# Fitting a helical minibinder to a Halococcus protein

The binder covers a largely hydrophobic surface on its target, a putative transmembrane protein from Halococcus. Valine-rich strands run beside loops bearing phenylalanines, a proline and a leucine, and several glutamates add negative charge. Every structure and binding outcome described here is computed rather than measured.

Target sequence: MELNHYTVFSSDERRVTTAGFRGGRVTAVFAELELDLRAAETPGFPAVIDLRTVFAETTITVPNDWNVDVRLSTPLCEFRDRRSVRVAGEGSAGGPDLVLTGFGVISEITLRG

The starting binder, with 74 residues in three helices: DLEAIAEPLKELLEAALEQVKSKSKKAKKRIEKKERLFDRITNKPDYEDEFVKEILESAKEYVEEILEILKKNN

Co-folded model of the target and the binder:
């Protein structure tokens, strides 16, 4: 399953409940977006989200045991890792469950878990 | 790389400019809400990089144009 979500001048919430979640492109402009991945499962390789935010506040909530590789380019952007528990569920031996790539400009991005 | 962001940023802001005509009430409310975010982020002392300043000035110009459209559409 691939997520393509586009939010402009709106406030939206999206929950992903599928197995085989591969990621996708997530766009938010003058918006607030909550993306809930706690019920998602990856297909045996990392999901990749290409995040593109401008004047936006985005919260991404992941399963407690996911390893997240953050590769965002964030000029004039606040990125906050607010996960409540140590996230490397299999120690350091496994690869990531999720890769966050893309950019945030004049934006706030919060990772929760 | 910051230079790689310039074109996608412009495209997104232009898309917002095109949508503002059909979403005028929501657009005005959202822009006003985001002014606080803008102020918080631009008060950081670390954005002295010239390229970051250019991104900021470009974004301001698009915001001003969107606000002008909202005034005319209301």
């Amino acid at each position: 399953m691939e997520l393509n979500h586009y939010t402009v001048f709106s406030s939206d919430e999206r929950r992903v409940t599928t197995a085989g979640f591969r990621g996708g492109r997530v766009t938010a402009v003058f918006a607030e977006l909550e993306l809930d991945l706690r019920a998602a499962e990856t297909p045996g390789f990392p999901a990749v989200i290409d995040l593109r935010t401008v004047f936006a506040e985005t919260t991404i909530t992941v399963p407690n045991d996911w390893n997240v590789d953050v590769r965002l380019s964030t000029p004039l952007c606040e990125f906050r890792d607010r996960r409540s528990v140590r996230v490397a569920g299999e120690g350091s031996a496994g690869g990531p469950d999720l890769v966050l790539t893309g950019f945030g400009v004049i934006s706030e991005i919060t990772l929760r878990g | 790389d910051l230079e790689a962001i310039a074109e996608p940023l412009k495209e997104l802001l232009e898309a917002a400019l095109e949508q503002v005509k059909s979403k005028s009430k929501k657009a005005k409310k959202r822009i006003e809400k985001k002014e606080r975010l803008f102020d918080r982020i631009t008060n950081k002392p670390d954005y002295e990089d010239e390229f970051v300043k250019e991104i900021l000035e470009s974004a301001k110009e698009y915001v001003e144009e969107i606000l002008e459209i909202l005034k005319k559409n209301n």

Target residues are labelled as such; all others belong to the binder. The starting design is the running best until a variant improves on it.

## Trial 1

What does p.Ala27Leu do?

Prediction: The modelled interface deteriorates. Ala27, in helix 2, rests against target Phe9, whereas the leucine variant cannot be placed reliably. The space may suit only a small side chain.

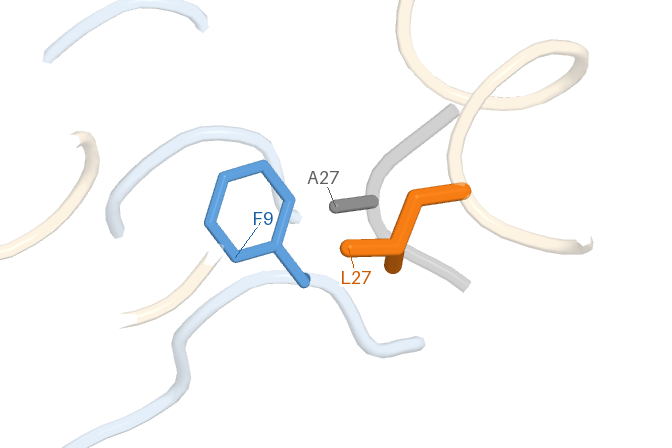
p.Ala27Leu beside target Phe9, with the old side chain gray, the new one orange and the target blue. Each close-up shows one of several predicted models, with close polar atoms joined by dashes; a bond that most other predictions lack is treated as absent in the text.

## Trial 2

How does p.Gln19Glu/p.Ile66Tyr fare?

Prediction: A weaker binder is expected. Gln19 in helix 1 originally touches target Val8, and Ile66 in helix 3 touches target Phe30. Added charge or bulk could disturb these nonpolar contacts, but the variant has no dependable pose to show how.

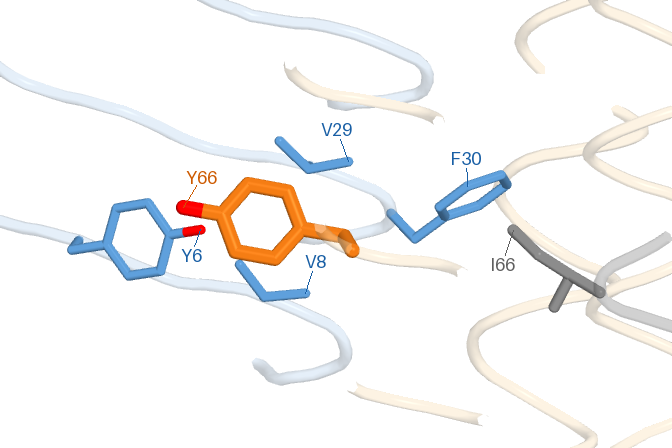
p.Ile66Tyr laid onto the earlier pose, with target Tyr6, Val8, Val29 and Phe30.

## Trial 3

What follows from p.Leu12Lys/p.Ile31Asn?

Prediction: The pair is predicted to be neutral. Leu12 in helix 1 covers target Thr27, Val29, Arg52, Val54 and Phe103, while lysine finds no lasting partner. Ile31 in helix 2 meets target Phe9 and Phe30; asparagine only grazes the latter. The binder shifts, and new contacts, including Leu13 with target Phe30, may compensate.

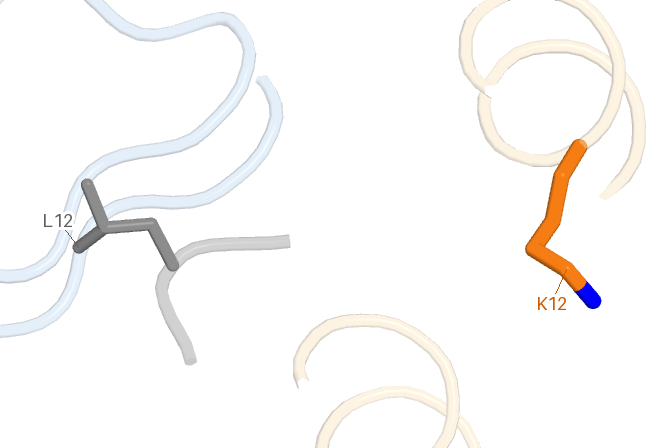
p.Leu12Lys, with the old binder laid onto the new pose and no target residue near enough to draw.

## Trial 4

How does p.Leu12Gln/p.Leu13Tyr compare with the running best?

Prediction: It is predicted to diminish binding. Both leucines lie against target Val54, and the variant's placement is uncertain. Either glutamine's polarity or tyrosine's bulk could be a poor match for these hydrophobic strands.

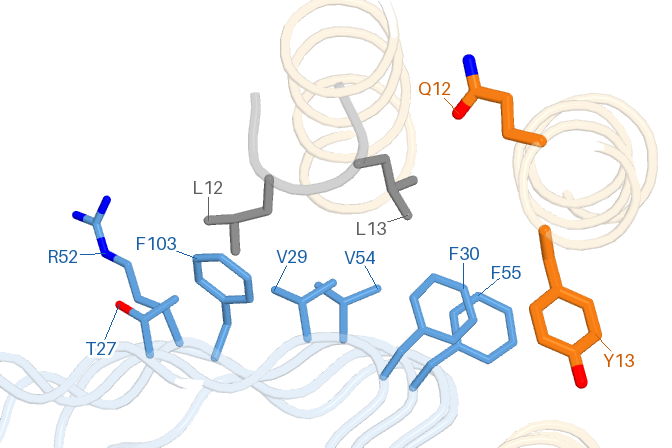
p.Leu12Gln/p.Leu13Tyr laid onto the earlier pose, near target Val29, Phe30, Val54 and Phe103.

## Trial 5

What is the effect of p.Ala16Ile/p.Lys33Arg?

Prediction: Modelled binding is about the same. In helix 1, isoleucine keeps alanine's contact with target Phe30 but loses target Phe9. In helix 2, arginine moves the salt bridge from target Glu32 to target Glu57, plausibly an even exchange. Neither substitution is kept.

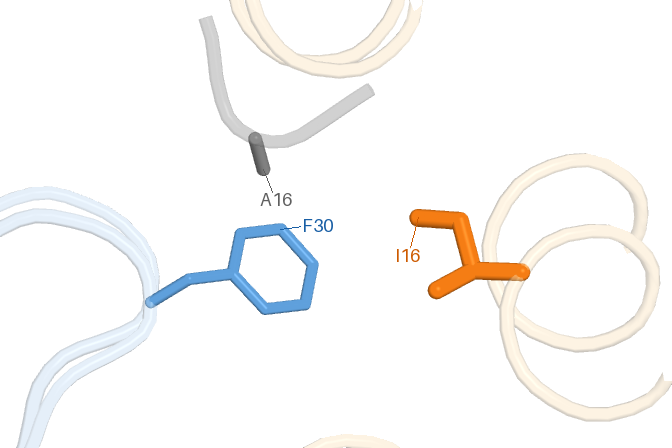
p.Ala16Ile beside target Phe30, with the old binder laid onto the new pose.

## Trial 6

What happens with p.Lys34Tyr/p.Ile41Phe in helix 2?

Prediction: The modelled interface improves greatly, and both substitutions enter the running best. Lys34 forms salt bridges with target Glu32 and Glu57. Tyrosine gives these up, stays against target Phe30 and Phe55, and hydrogen-bonds to the target backbone at Phe55 instead of Ala31. A ring may suit these aromatic neighbours better than a charged chain does.

Phe41 retains only target Ile106, where isoleucine also reaches target Leu76 and Glu78. This trial cannot divide the credit.

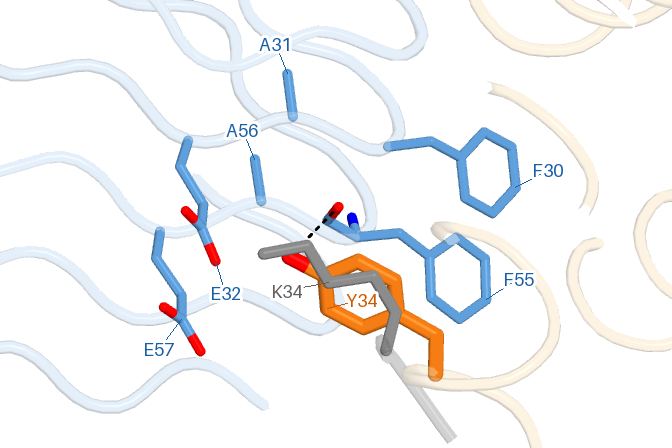
p.Lys34Tyr among target Phe30, Ala31, Glu32, Phe55 and Glu57.

## Trial 7

How does p.Arg30Val affect the design?

Prediction: It is predicted to be deleterious. Arg30 in helix 2 lies along target Phe9, Ser10 and Phe30 and pairs with target Glu32. Valine keeps only target Phe30, suggesting that reach and charge matter here.

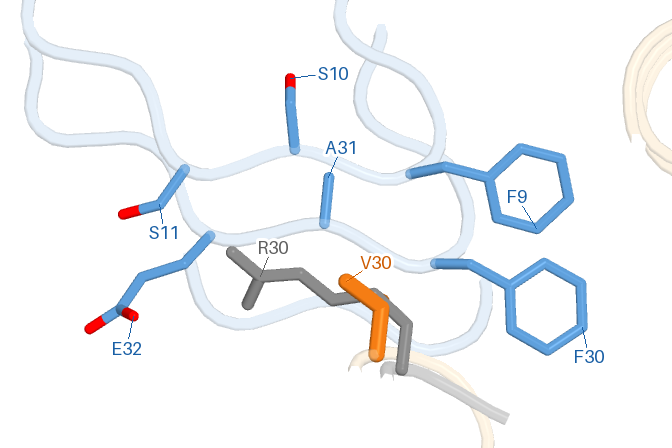
p.Arg30Val with target Phe9, Ser10, Phe30 and Glu32.

## Trial 8

What results from p.Leu13Ile/p.Val63Phe?

Prediction: The variant is expected to be a weaker binder. Leu13 now touches target Phe30, Val54 and Phe55, but isoleucine, which branches nearer the backbone, reaches only the valine. Position 63 in helix 3 meets both target rings before and after. Lost packing at 13 or crowding at 63 could be responsible.

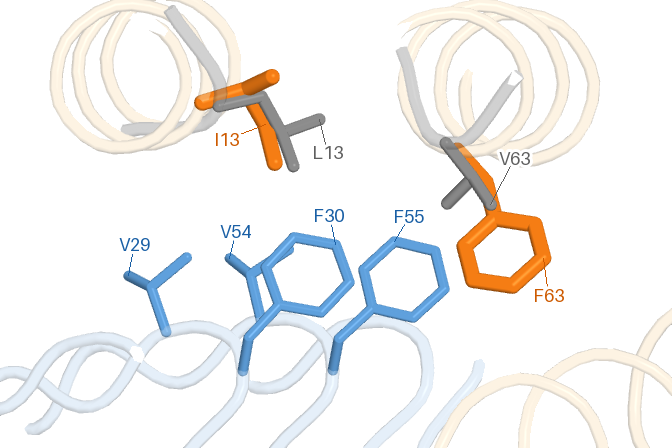
p.Leu13Ile/p.Val63Phe against target Val29, Phe30, Val54 and Phe55.

## Trial 9

What does p.Leu2Glu/p.Tyr34Lys do?

Prediction: The modelled interface deteriorates sharply. At the start of helix 1, glutamate loses leucine's contact with target Pro75. Lys34 regains its salt bridges to target Glu32 and Glu57 but lacks tyrosine's bond to the backbone of target Phe55. This fits a preference for tyrosine, although Glu2 may share the blame.

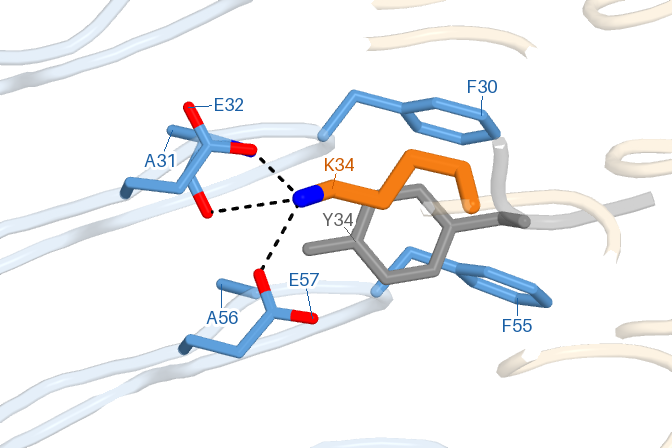
p.Tyr34Lys among target Phe30, Glu32, Phe55 and Glu57.

## Trial 10

How does p.Gln19Tyr/p.Lys33Asn fare?

Prediction: It is predicted to diminish binding greatly. Gln19 hydrogen-bonds to target Tyr6 and touches target Val8. Tyrosine instead leans on target Phe9, perhaps displacing Lys23, which loses that contact. Asn33 replaces salt bridges to target Glu32 and Glu57 with a hydrogen bond to the former, so lost charge pairing may also contribute.

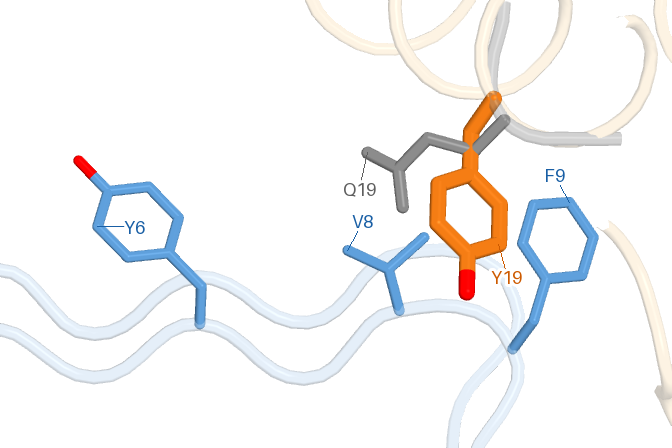
p.Gln19Tyr near target Tyr6, Val8 and Phe9.

## Trial 11

What is the effect of p.Phe41Asn?

Prediction: It is predicted to be neutral, so Phe41 stays. Asparagine touches target Leu76 in place of target Ile106. The ring at 41 appears dispensable, pointing to Tyr34 as the likelier source of the gain in trial 6. Tyr34 also loses its hydrogen bond to the target backbone here, so its packing may matter more than that bond.

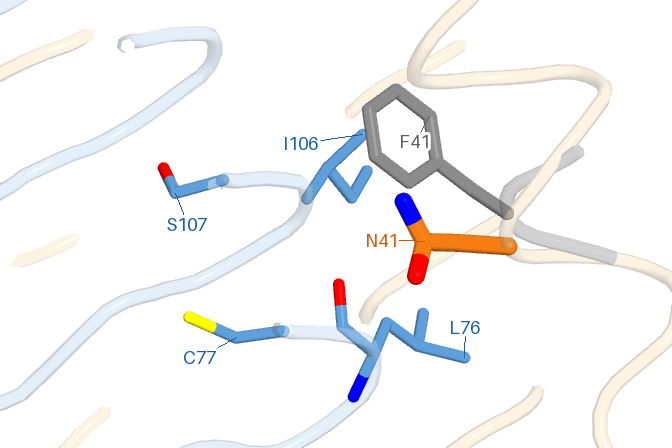
p.Phe41Asn with target Leu76, Cys77, Ile106 and Ser107.

## Trial 12

What follows from p.Lys26Glu in helix 2?

Prediction: It is predicted to boost binding greatly and joins the running best. Both side chains rest on target Phe9, so direct contact does not explain the gain. Arg30, however, acquires a hydrogen bond to the backbone of target Phe30. A glutamate one helical turn away might steady that arginine, where lysine would repel it.

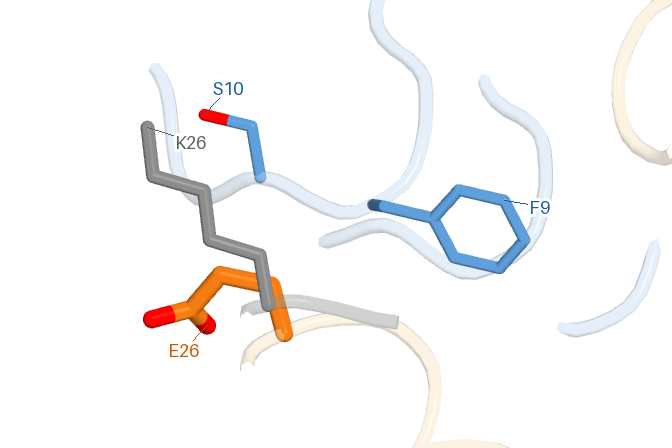
p.Lys26Glu beside target Phe9 and Ser10.

## Trial 13

What happens with p.Pro8Thr/p.Val20Ser in helix 1?

Prediction: A much weaker binder is expected. Position 8 still touches target Phe103, and position 20 still touches target Phe9. Elsewhere, Ile5 leaves target Pro75, Leu13 leaves target Val54, and Arg30 loses its bond to the target backbone. Serine offers less nonpolar surface and replacing proline may reseat the helix, but neither effect is isolated.

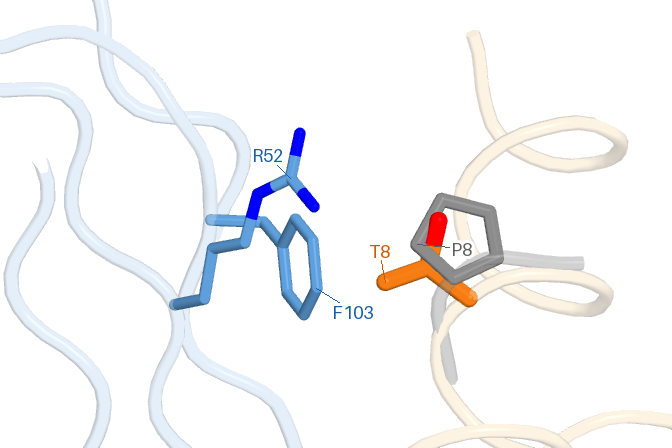
p.Pro8Thr near target Arg52 and Phe103.

## Trial 14

How does p.Leu9Val/p.Lys23Met compare with the running best?

Prediction: The pair is predicted to be deleterious. In helix 1, Val9 keeps leucine's contacts with target Val54 and Val105 and adds target Phe103. In the following loop, Met23 touches target Val8 and Phe9, but its side chain cannot donate lysine's hydrogen bond to the backbone of target Val8. That loss is one possible cause.

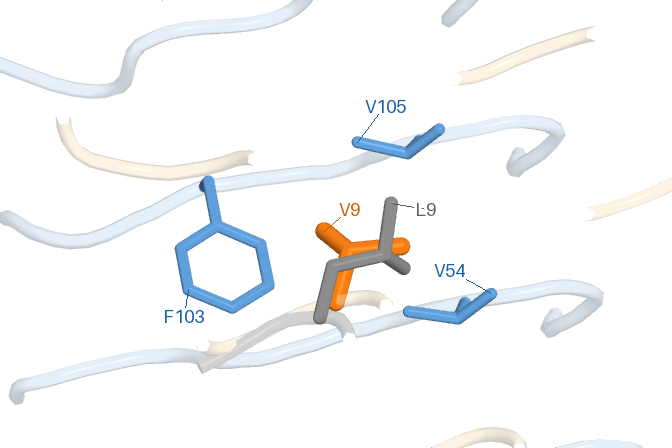
p.Leu9Val against target Val54, Phe103 and Val105.

## Trial 15

What does p.Glu57Asp do in the binder's helix 3?

Prediction: The modelled interface deteriorates. Neither side chain makes lasting contact with the target, leaving no direct explanation. Aspartate favors helices less than glutamate does, which might account for nearby Ile55 leaving target Pro75.

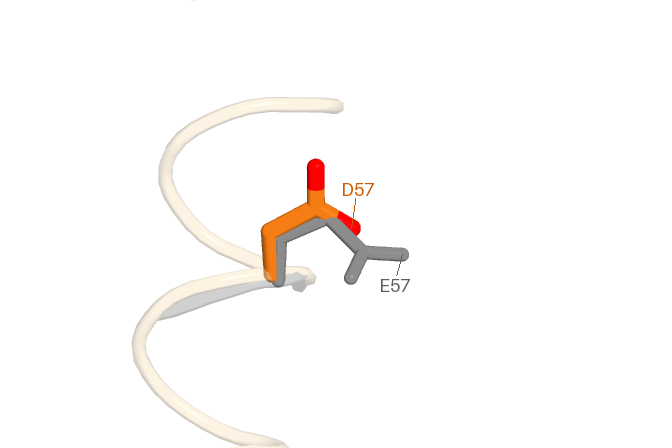
p.Glu57Asp in the binder, with no target residue near enough to draw.

## Trial 16

What results from p.Arg30Val/p.Ile55Leu?

Prediction: Binding is predicted to diminish. Valine merely brushes target Phe30, giving up arginine's hydrogen bonds to target Ser11 and the target Phe30 backbone, along with its salt bridge to target Glu32. Leu55, like isoleucine, touches target Pro75, making position 30 the likelier cause.

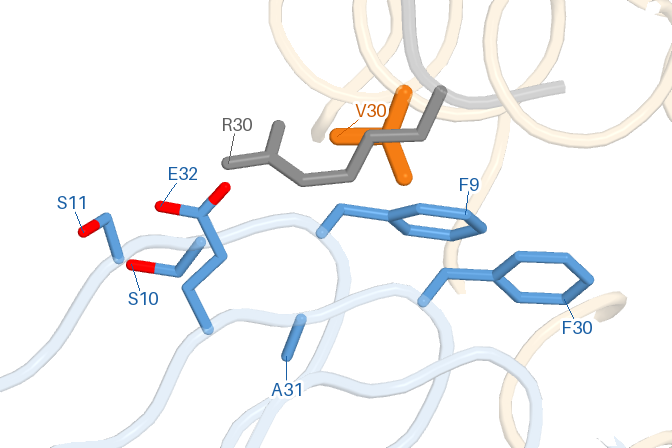
p.Arg30Val near target Phe9, Ser11, Phe30 and Glu32.

## Trial 17

How does p.Arg30Val alone affect the running best?

Prediction: It is predicted to be strongly deleterious. Valine touches only target Phe9, and arginine's polar contacts disappear. The penalty exceeds that in trial 7, consistent with Arg30 contributing more alongside Glu26. It also exceeds that in trial 16, though the contacts do not show why Leu55 would soften the loss.

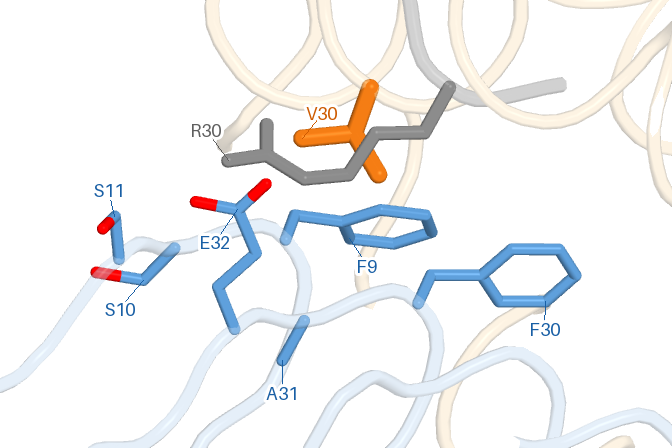
p.Arg30Val with target Phe9, Ser10, Ser11, Phe30 and Glu32.

## What this target wants

The overall best design comes from trial 12 and carries p.Lys26Glu/p.Lys34Tyr/p.Ile41Phe. Its interface is modelled with confidence, and it is expected to be a much stronger binder than the start.

Final sequence: DLEAIAEPLKELLEAALEQVKSKSKEAKKRIEKYERLFDRFTNKPDYEDEFVKEILESAKEYVEEILEILKKNN

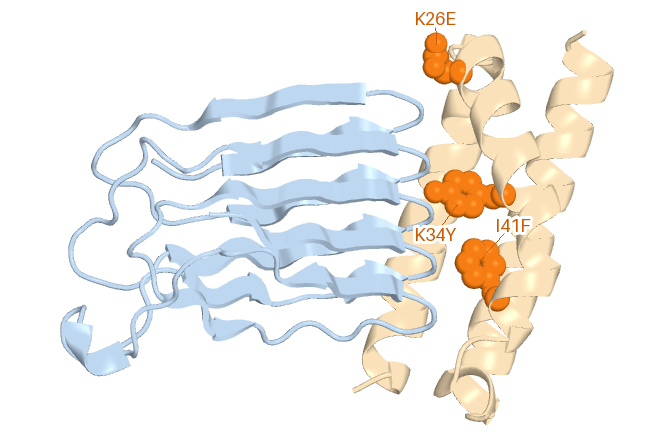
The final complex, with the target pale blue, the binder pale orange and the substituted side chains as orange spheres.

The predictions favor a helix 2 with tyrosine at 34 against target Phe30 and Phe55, arginine at 30 reaching target Ser11 and Glu32, and glutamate at 26. Hydrophobic Leu9, Leu13 and Val63 cover the target's valines and rings. More tentatively, the predictions favor a small residue at 27, hydrogen-bond donors at 19 and 23, and a positive charge at 33. Position 41 tolerates a polar side chain, and positions 12, 16 and 31 accept some change as contacts rearrange.

They disfavor valine at 30, leucine at 27 and aspartate at binder position 57, even though the last makes no steady contact. Paired substitutions also caution against added bulk at 13, 19, 63 or 66 and added polarity at 2, 8 or 20.